# A Dps family protein and a nanobody: working through one interface residue by residue

The target is a Dps family protein from an unclassified member of the Fulvivirgaceae, possibly one domain of it. The binder is a nanobody.

Target sequence: MSNVNMIGIEIQEAERIAEELNGLLSDLQIFYQNLRGFHWNIQGQGFFDLHQKFEELYNEAAVNIDDVAERILALDAVPFHSFENYLSNSGIQSTTNVHDAETAVMTVVNNLQKLIIKEKEVLSLANEADDEGSATLVSDMIKVHEKTSWMFRAWLK

Starting binder sequence: QVQLVESGGGLVQAGGSLRLSCAASGFTGSINYMGWYRQAPGKEREFVAAINWEDGDTYYADSVKGRFTISRDNAKNTVYLQMNSLKPEDTAVYYCAVLAPTPSNRNTLELYWGQGTQVTVSS

Numbering simply runs along each chain, so it won't match the usual antibody schemes.

## The site

The nanobody sits on a target helix (E102, T103, M106, T107, N110, K114) and the neighboring strand S94-T95-T96, with Q93, N97, V98 and D100 in the loops around them. In the starting design, CDR1 and CDR2 meet the helix: Y33 hydrogen-bonds to the backbone of M106 and rests on its side chain, while A50 and Y59 also touch M106. Framework Y37 hydrogen-bonds to D100 and T103. CDR3 runs along the strand, pairing backbone to backbone through N107 and L109.

Every gain, loss or tie below, like every structure, is a computer's estimate and not a lab measurement.

## CDR1 and the start of CDR3

The first design made the change Y33W, in CDR1 over the helix. If Y33W is introduced into the binder, binding to the target is predicted to stay about the same. Y33 had a hydrogen bond to the M106 backbone as well as contact with the M106 side chain. W33 lost that bond but touched both T103 and M106, and binder N32 picked up a hydrogen bond to target N110. Probably the extra ring contact roughly paid for the lost polar one. The working design stayed as it was.

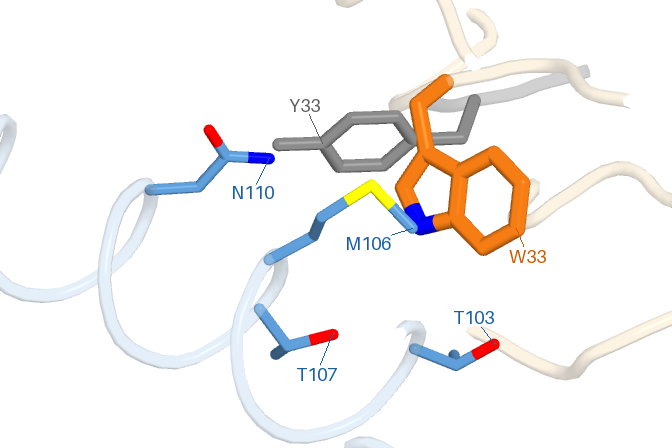
Close-up of Y33W, with the old side chain in gray, the new one in orange and target residues T103, M106, T107 and N110 in blue. Here and below, any dashes link polar atoms that lie close in one sampled model; the discussion ignores those that don't recur across predictions.

Next came L99N, at the start of CDR3. L99N appears to impair binding to the target in the model, by a plain margin. L99 had only grazed T95, V98, T103 and T107. With N99 the model could not settle on a reliable placement, so there are no new contacts to compare. A likely reason is that a polar amide suits this spot less well than a greasy leucine. L99 was kept.

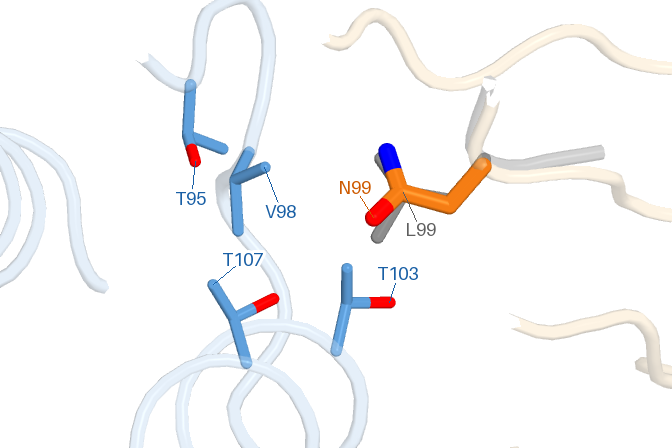
Close-up of L99N, with target residues T95, V98, T103 and T107.

The third design returned to position 33 with Y33I. For Y33I, the model expects binding to rise by a large margin. I33 gave up the tyrosine's hydrogen bond to the M106 backbone but still sat against the M106 side chain. Around it, N32 and N52 of the binder both gained hydrogen bonds to N110, and E54 came to rest on N110 too. It may be that a compact aliphatic side chain suits M106 and lets its neighbors reach the helix. I33 joined the working design.

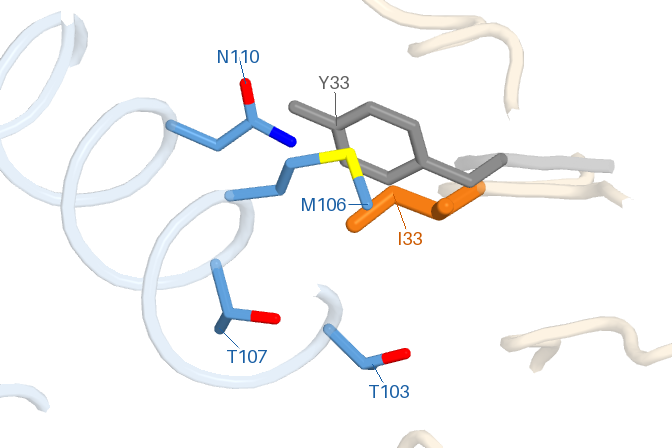
Close-up of Y33I, with target residues T103, M106, T107 and N110.

## CDR2, the CDR3 strand and CDR1

Two CDR2 changes were then made together, N52A and Y59M. It is binding to the target that is assessed for the N52A, Y59M variant, and it is predicted to bind far less strongly than the working design. N52 had been hydrogen-bonded to N110, and Y59 had been lying against M106 and L156. Neither new residue could be placed reliably. Alanine cannot make the amide's hydrogen bond and methionine has no aromatic ring, so either loss could matter; the pair doesn't say which. Both changes were dropped.

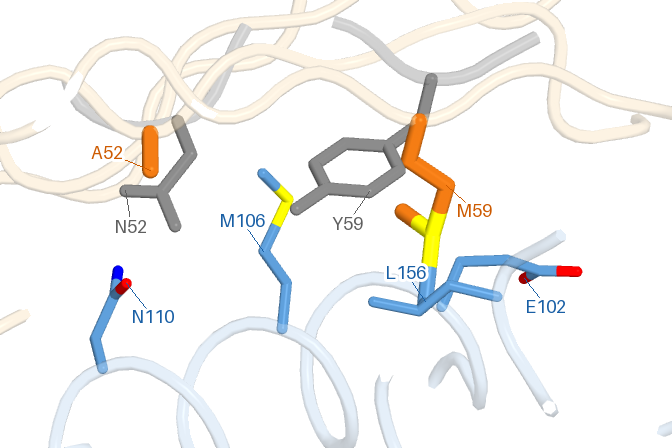
Close-up of N52A and Y59M, with target residues E102, M106, N110 and L156.

L109F changed the middle of the CDR3 strand. The L109F variant's engagement with the target likely fades, and by a large margin. L109 touched Q93 and T95 while its backbone bonded to S94 and T96. F109 kept the backbone bonds but lost T95, and the neighboring R106 lost its backbone hydrogen bond to Q93. The bulkier ring probably fits less well here. L109 stayed.

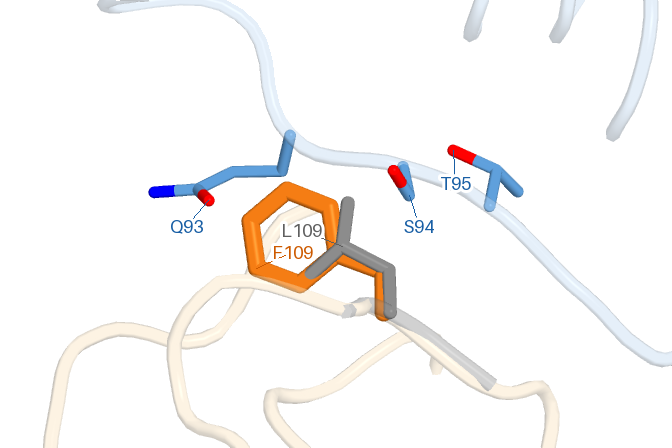
Close-up of L109F, with target residues Q93, S94 and T95.

Back in CDR1, N32L and I33F were paired. If N32L and I33F are introduced into the binder together, binding to the target is predicted to weaken greatly. L32 still touched N110 but could no longer hydrogen-bond to it, and F33 reached T107 as well as M106. Binder K65 gained a hydrogen bond to the backbone of K157, but N52 and E54 both let go of N110, and E110 lost its contact with N97. Swapping a polar side chain for a greasy one beside N110 is a plausible part of the problem, though the two changes were not separated. Neither was kept.

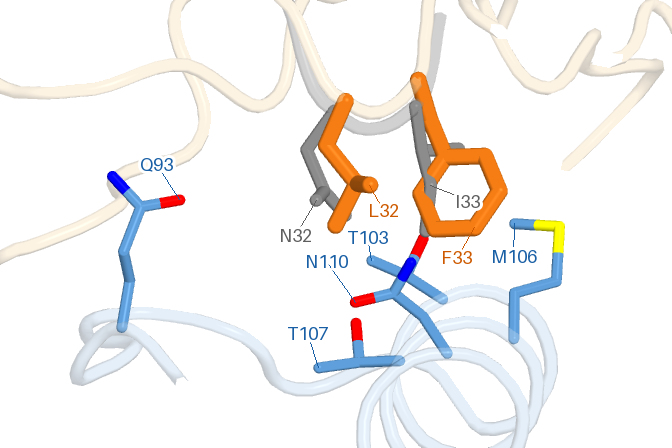
Close-up of N32L and I33F, with target residues Q93, T103, M106, T107 and N110.

## Along the CDR3 strand

The next design combined T108L and L111M, both in CDR3. T108L with L111M appears to improve binding to the target, on the model's estimate, by a plain margin. T108 had touched only S94, whereas L108 covered S94, T95 and T96. M111 kept its contact with T103 but lost V98 and its backbone hydrogen bonds to T96 and N97. L99 now met T103, and E110 met T96. The broader greasy cover from L108 may have helped, but the pair can't be split. Both changes entered the working design.

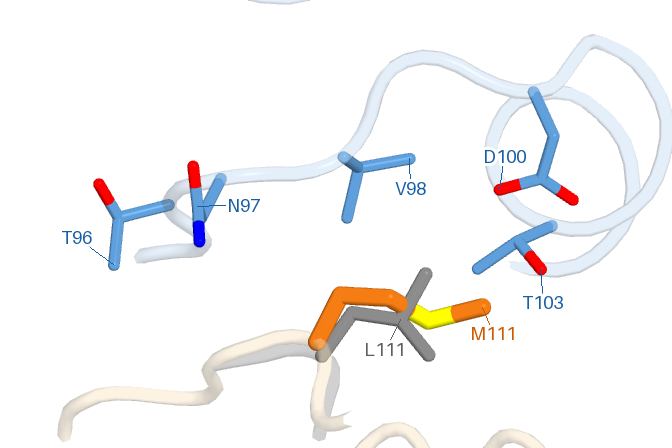
Close-up of L111M, with target residues T96, N97, V98, D100 and T103.

L108Y and L109T were then tried together. For this pair, the model expects binding to fall sharply. L108 had been spread over S94, T95 and T96, and L109 had sat against Q93 and T95 with its backbone paired to the strand. Neither replacement could be placed reliably. Both put a more polar side chain where leucine had been, which may be the trouble. Both leucines stayed.

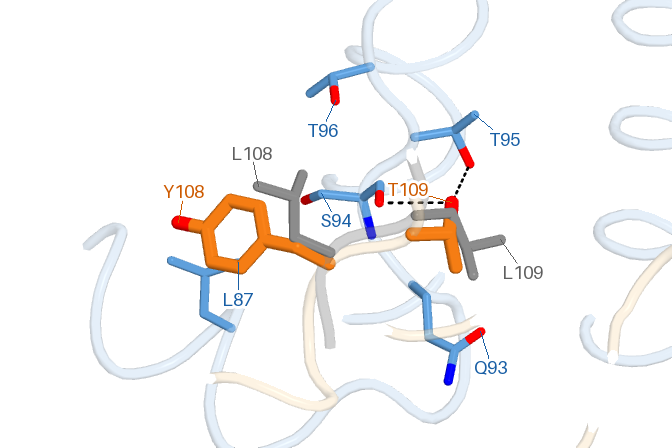
Close-up of L108Y and L109T, with target residues L87, Q93, S94, T95 and T96.

N107F came next, one step back along the strand. It is binding to the target that is assessed for the N107F variant, and it is predicted to bind far less strongly than the working design. N107 was paired through its backbone with S94. F107 kept that pairing and added contact with L87 and S88, so the listed contacts don't explain the drop. N107 was kept.

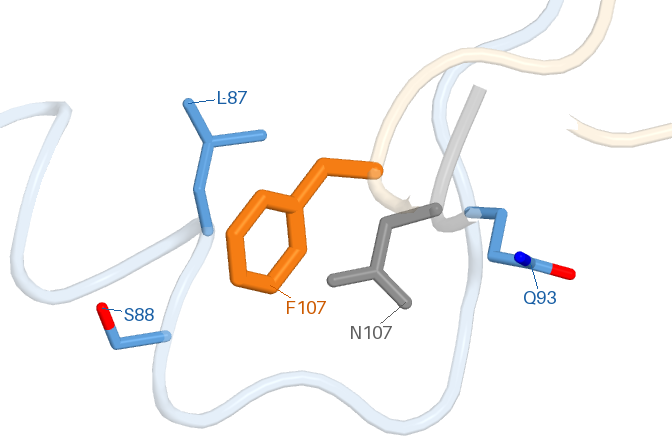
Close-up of N107F, with target residues L87, S88 and Q93.

The following design joined E54K in CDR2 to L108F in CDR3. The E54K, L108F variant's engagement with the target likely fades, again by a large margin. K54 still touched N110 but now sat near K114, another positive charge. F108 met L87 and S94 but gave up T95 and T96, and E110 lost T96. Repulsion between the two lysines is one likely cost, although the share due to each change is unknown. Neither was carried forward.

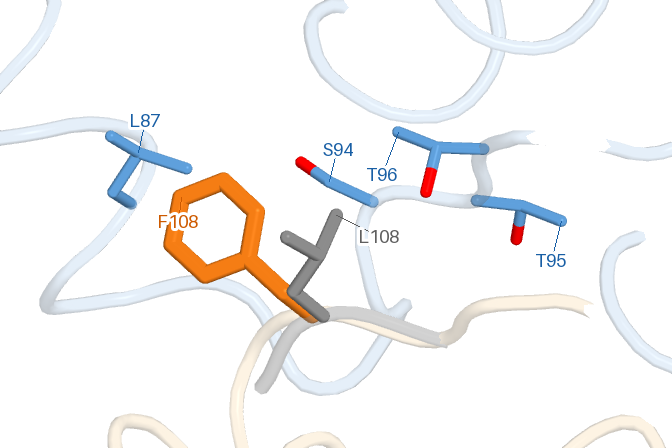
Close-up of L108F, with target residues L87, S94, T95 and T96.

## CDR1 and CDR3 together

S30D altered the outer part of CDR1. If S30D is introduced into the binder, binding to the target is predicted to stay about the same. Neither S30 nor D30 held any steady contact with the target, so an added negative charge here probably has little to act on. S30 remained.

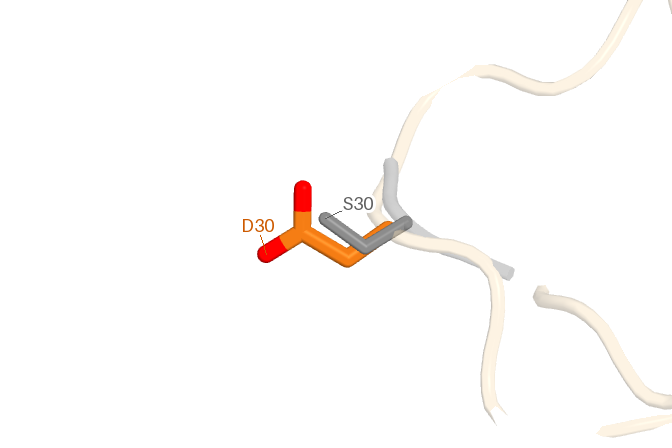
Close-up of S30D, where no target residue is close enough to be drawn.

I33W and L109Q were next, as a pair. Together they appear to impair binding to the target severely in the model. W33 touched T103 as well as M106, and Q109 kept leucine's contacts and added a hydrogen bond to T95. Elsewhere, E54 lost N110 and L99 lost T103. Those losses may contribute, but the contacts don't clearly account for so large a fall. I33 and L109 stayed.

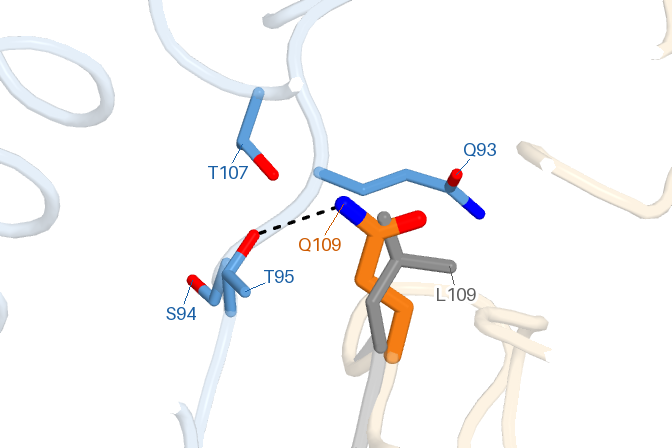
Close-up of L109Q, with target residues Q93, S94, T95 and T107.

L108Y was then made alone. For L108Y, the model expects binding to fall, by a plain margin. Y108 touched L87 and S94 but left T95 and T96, and E110 lost T96 as well. E54 gained a salt bridge with K114, which evidently did not make up the difference in the prediction. Leucine probably matches this stretch of strand better than a large ring. L108 was kept.

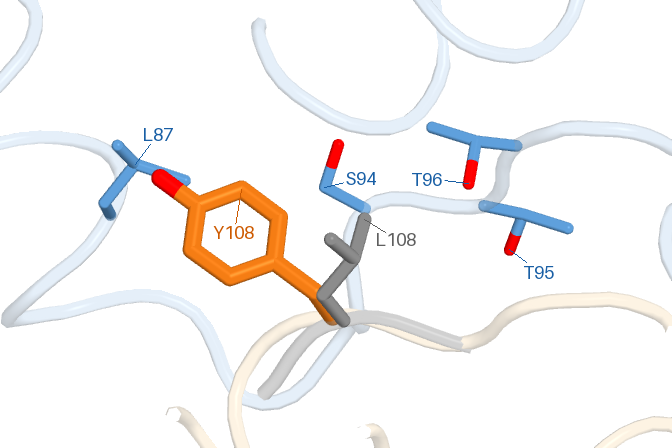
Close-up of L108Y, with target residues L87, S94, T95 and T96.

L109F was repeated, now with L108 and M111 in place. It is binding to the target that is assessed for the L109F variant, and it is predicted to bind less strongly than the working design. As before, F109 kept its backbone pairing and Q93 but lost T95, and R106 lost its backbone hydrogen bond to Q93. The ring again looks too bulky for the spot. L109 stayed.

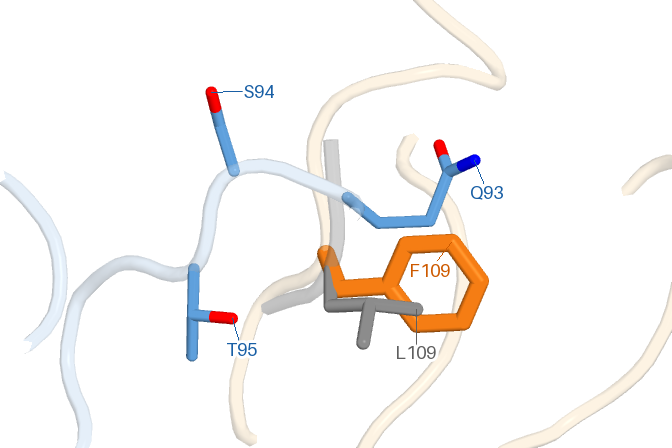
Close-up of L109F in the later working design, with target residues Q93, S94 and T95.

N32S in CDR1 and R106E in CDR3 were combined next. The N32S, R106E variant's engagement with the target likely intensifies, by a plain margin. S32 merely brushed N110, where N32 had hydrogen-bonded to it. E106 kept the same backbone hydrogen bond to Q93 that R106 had made. Nothing in these contacts explains the gain, and the two changes were never separated. Both entered the working design.

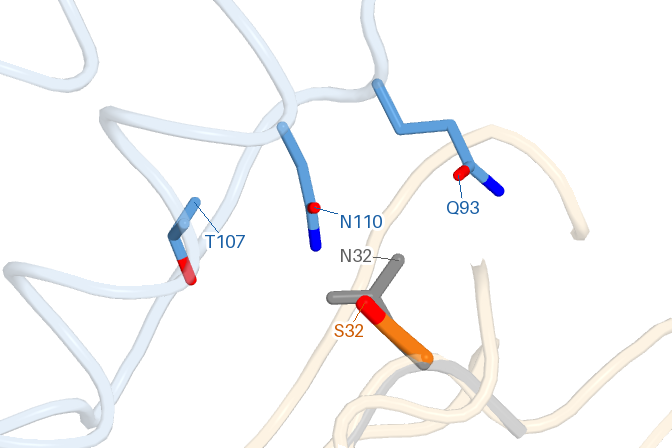
Close-up of N32S, with target residues Q93, T107 and N110.

## CDR2 and the ends of the site

N52Y and Y59L changed two CDR2 positions over the helix. If both are introduced into the binder, binding to the target is predicted to weaken, by a plain margin. Y52 swapped the hydrogen bond to N110 for one to the M106 backbone, and touched M106 and N110. L59 kept M106 and L156 and added E102. E54 lost N110. With contacts gained as well as lost, the lists don't settle the cause. N52 and Y59 stayed.

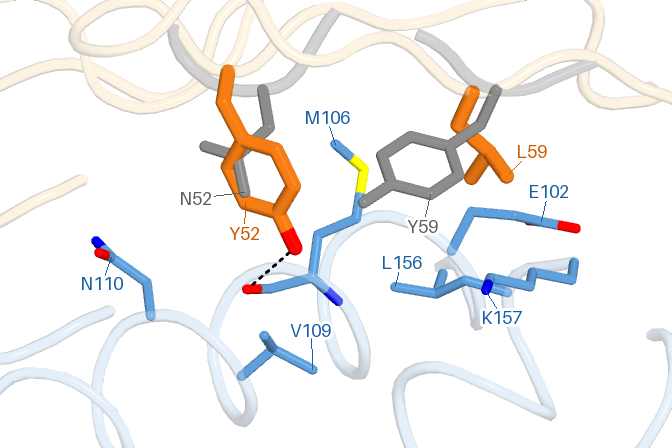
Close-up of N52Y and Y59L, with target residues E102, M106, V109, N110, L156 and K157.

The last design paired I33P with E110Y. I33P with E110Y appears to impair binding to the target drastically in the model. I33 had rested on T103 and M106, and E110 had hydrogen-bonded to N97. P33 held no steady contact, and the whole binder shifted to another placement, where Y110 met target residues such as N5, E15 and L75. The original interface was probably no longer favored, but which change tipped it is unclear. Neither was kept.

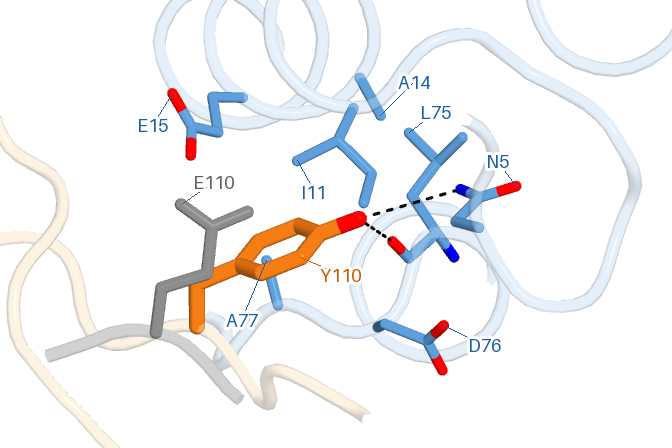
Close-up of E110Y, with the old binder laid onto the new pose and target residues N5, I11, A14, E15, L75, D76 and A77.

The best design overall was therefore the one carrying Y33I, T108L, L111M, N32S and R106E, predicted to bind far more strongly than the start.

Final binder sequence: QVQLVESGGGLVQAGGSLRLSCAASGFTGSISIMGWYRQAPGKEREFVAAINWEDGDTYYADSVKGRFTISRDNAKNTVYLQMNSLKPEDTAVYYCAVLAPTPSNENLLEMYWGQGTQVTVSS

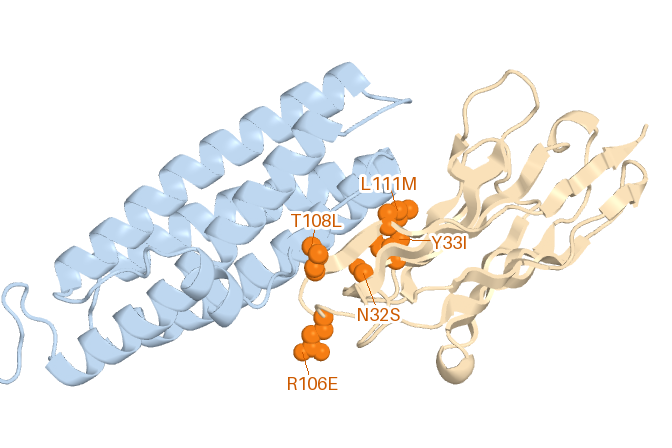
The whole final complex, with the target in pale blue, the binder in pale orange and the side chains that differ from the start as orange spheres.

## What this target wants from a binder

The predictions favor a compact aliphatic side chain at 33, against M106 and T103. Isoleucine did much better than tyrosine there, while tryptophan alone only matched tyrosine. Around N110, they favor keeping N52, Y59 and E54, though changes at these positions were only tried in pairs. A positive charge at 54 looks risky beside K114.

Along the S94-T96 strand, leucine is favored at 108 and 109. Phenylalanine at 109 lost out twice and tyrosine at 108 once, each on its own. Keep N107 rather than phenylalanine, and keep L99 greasy rather than polar. E110, with its hydrogen bond to N97, looks worth holding, but its only replacement came alongside I33P. M111, S32 and E106 arrived in winning pairs, so their separate worth is open. Position 30 seems free to vary, at least between serine and aspartate.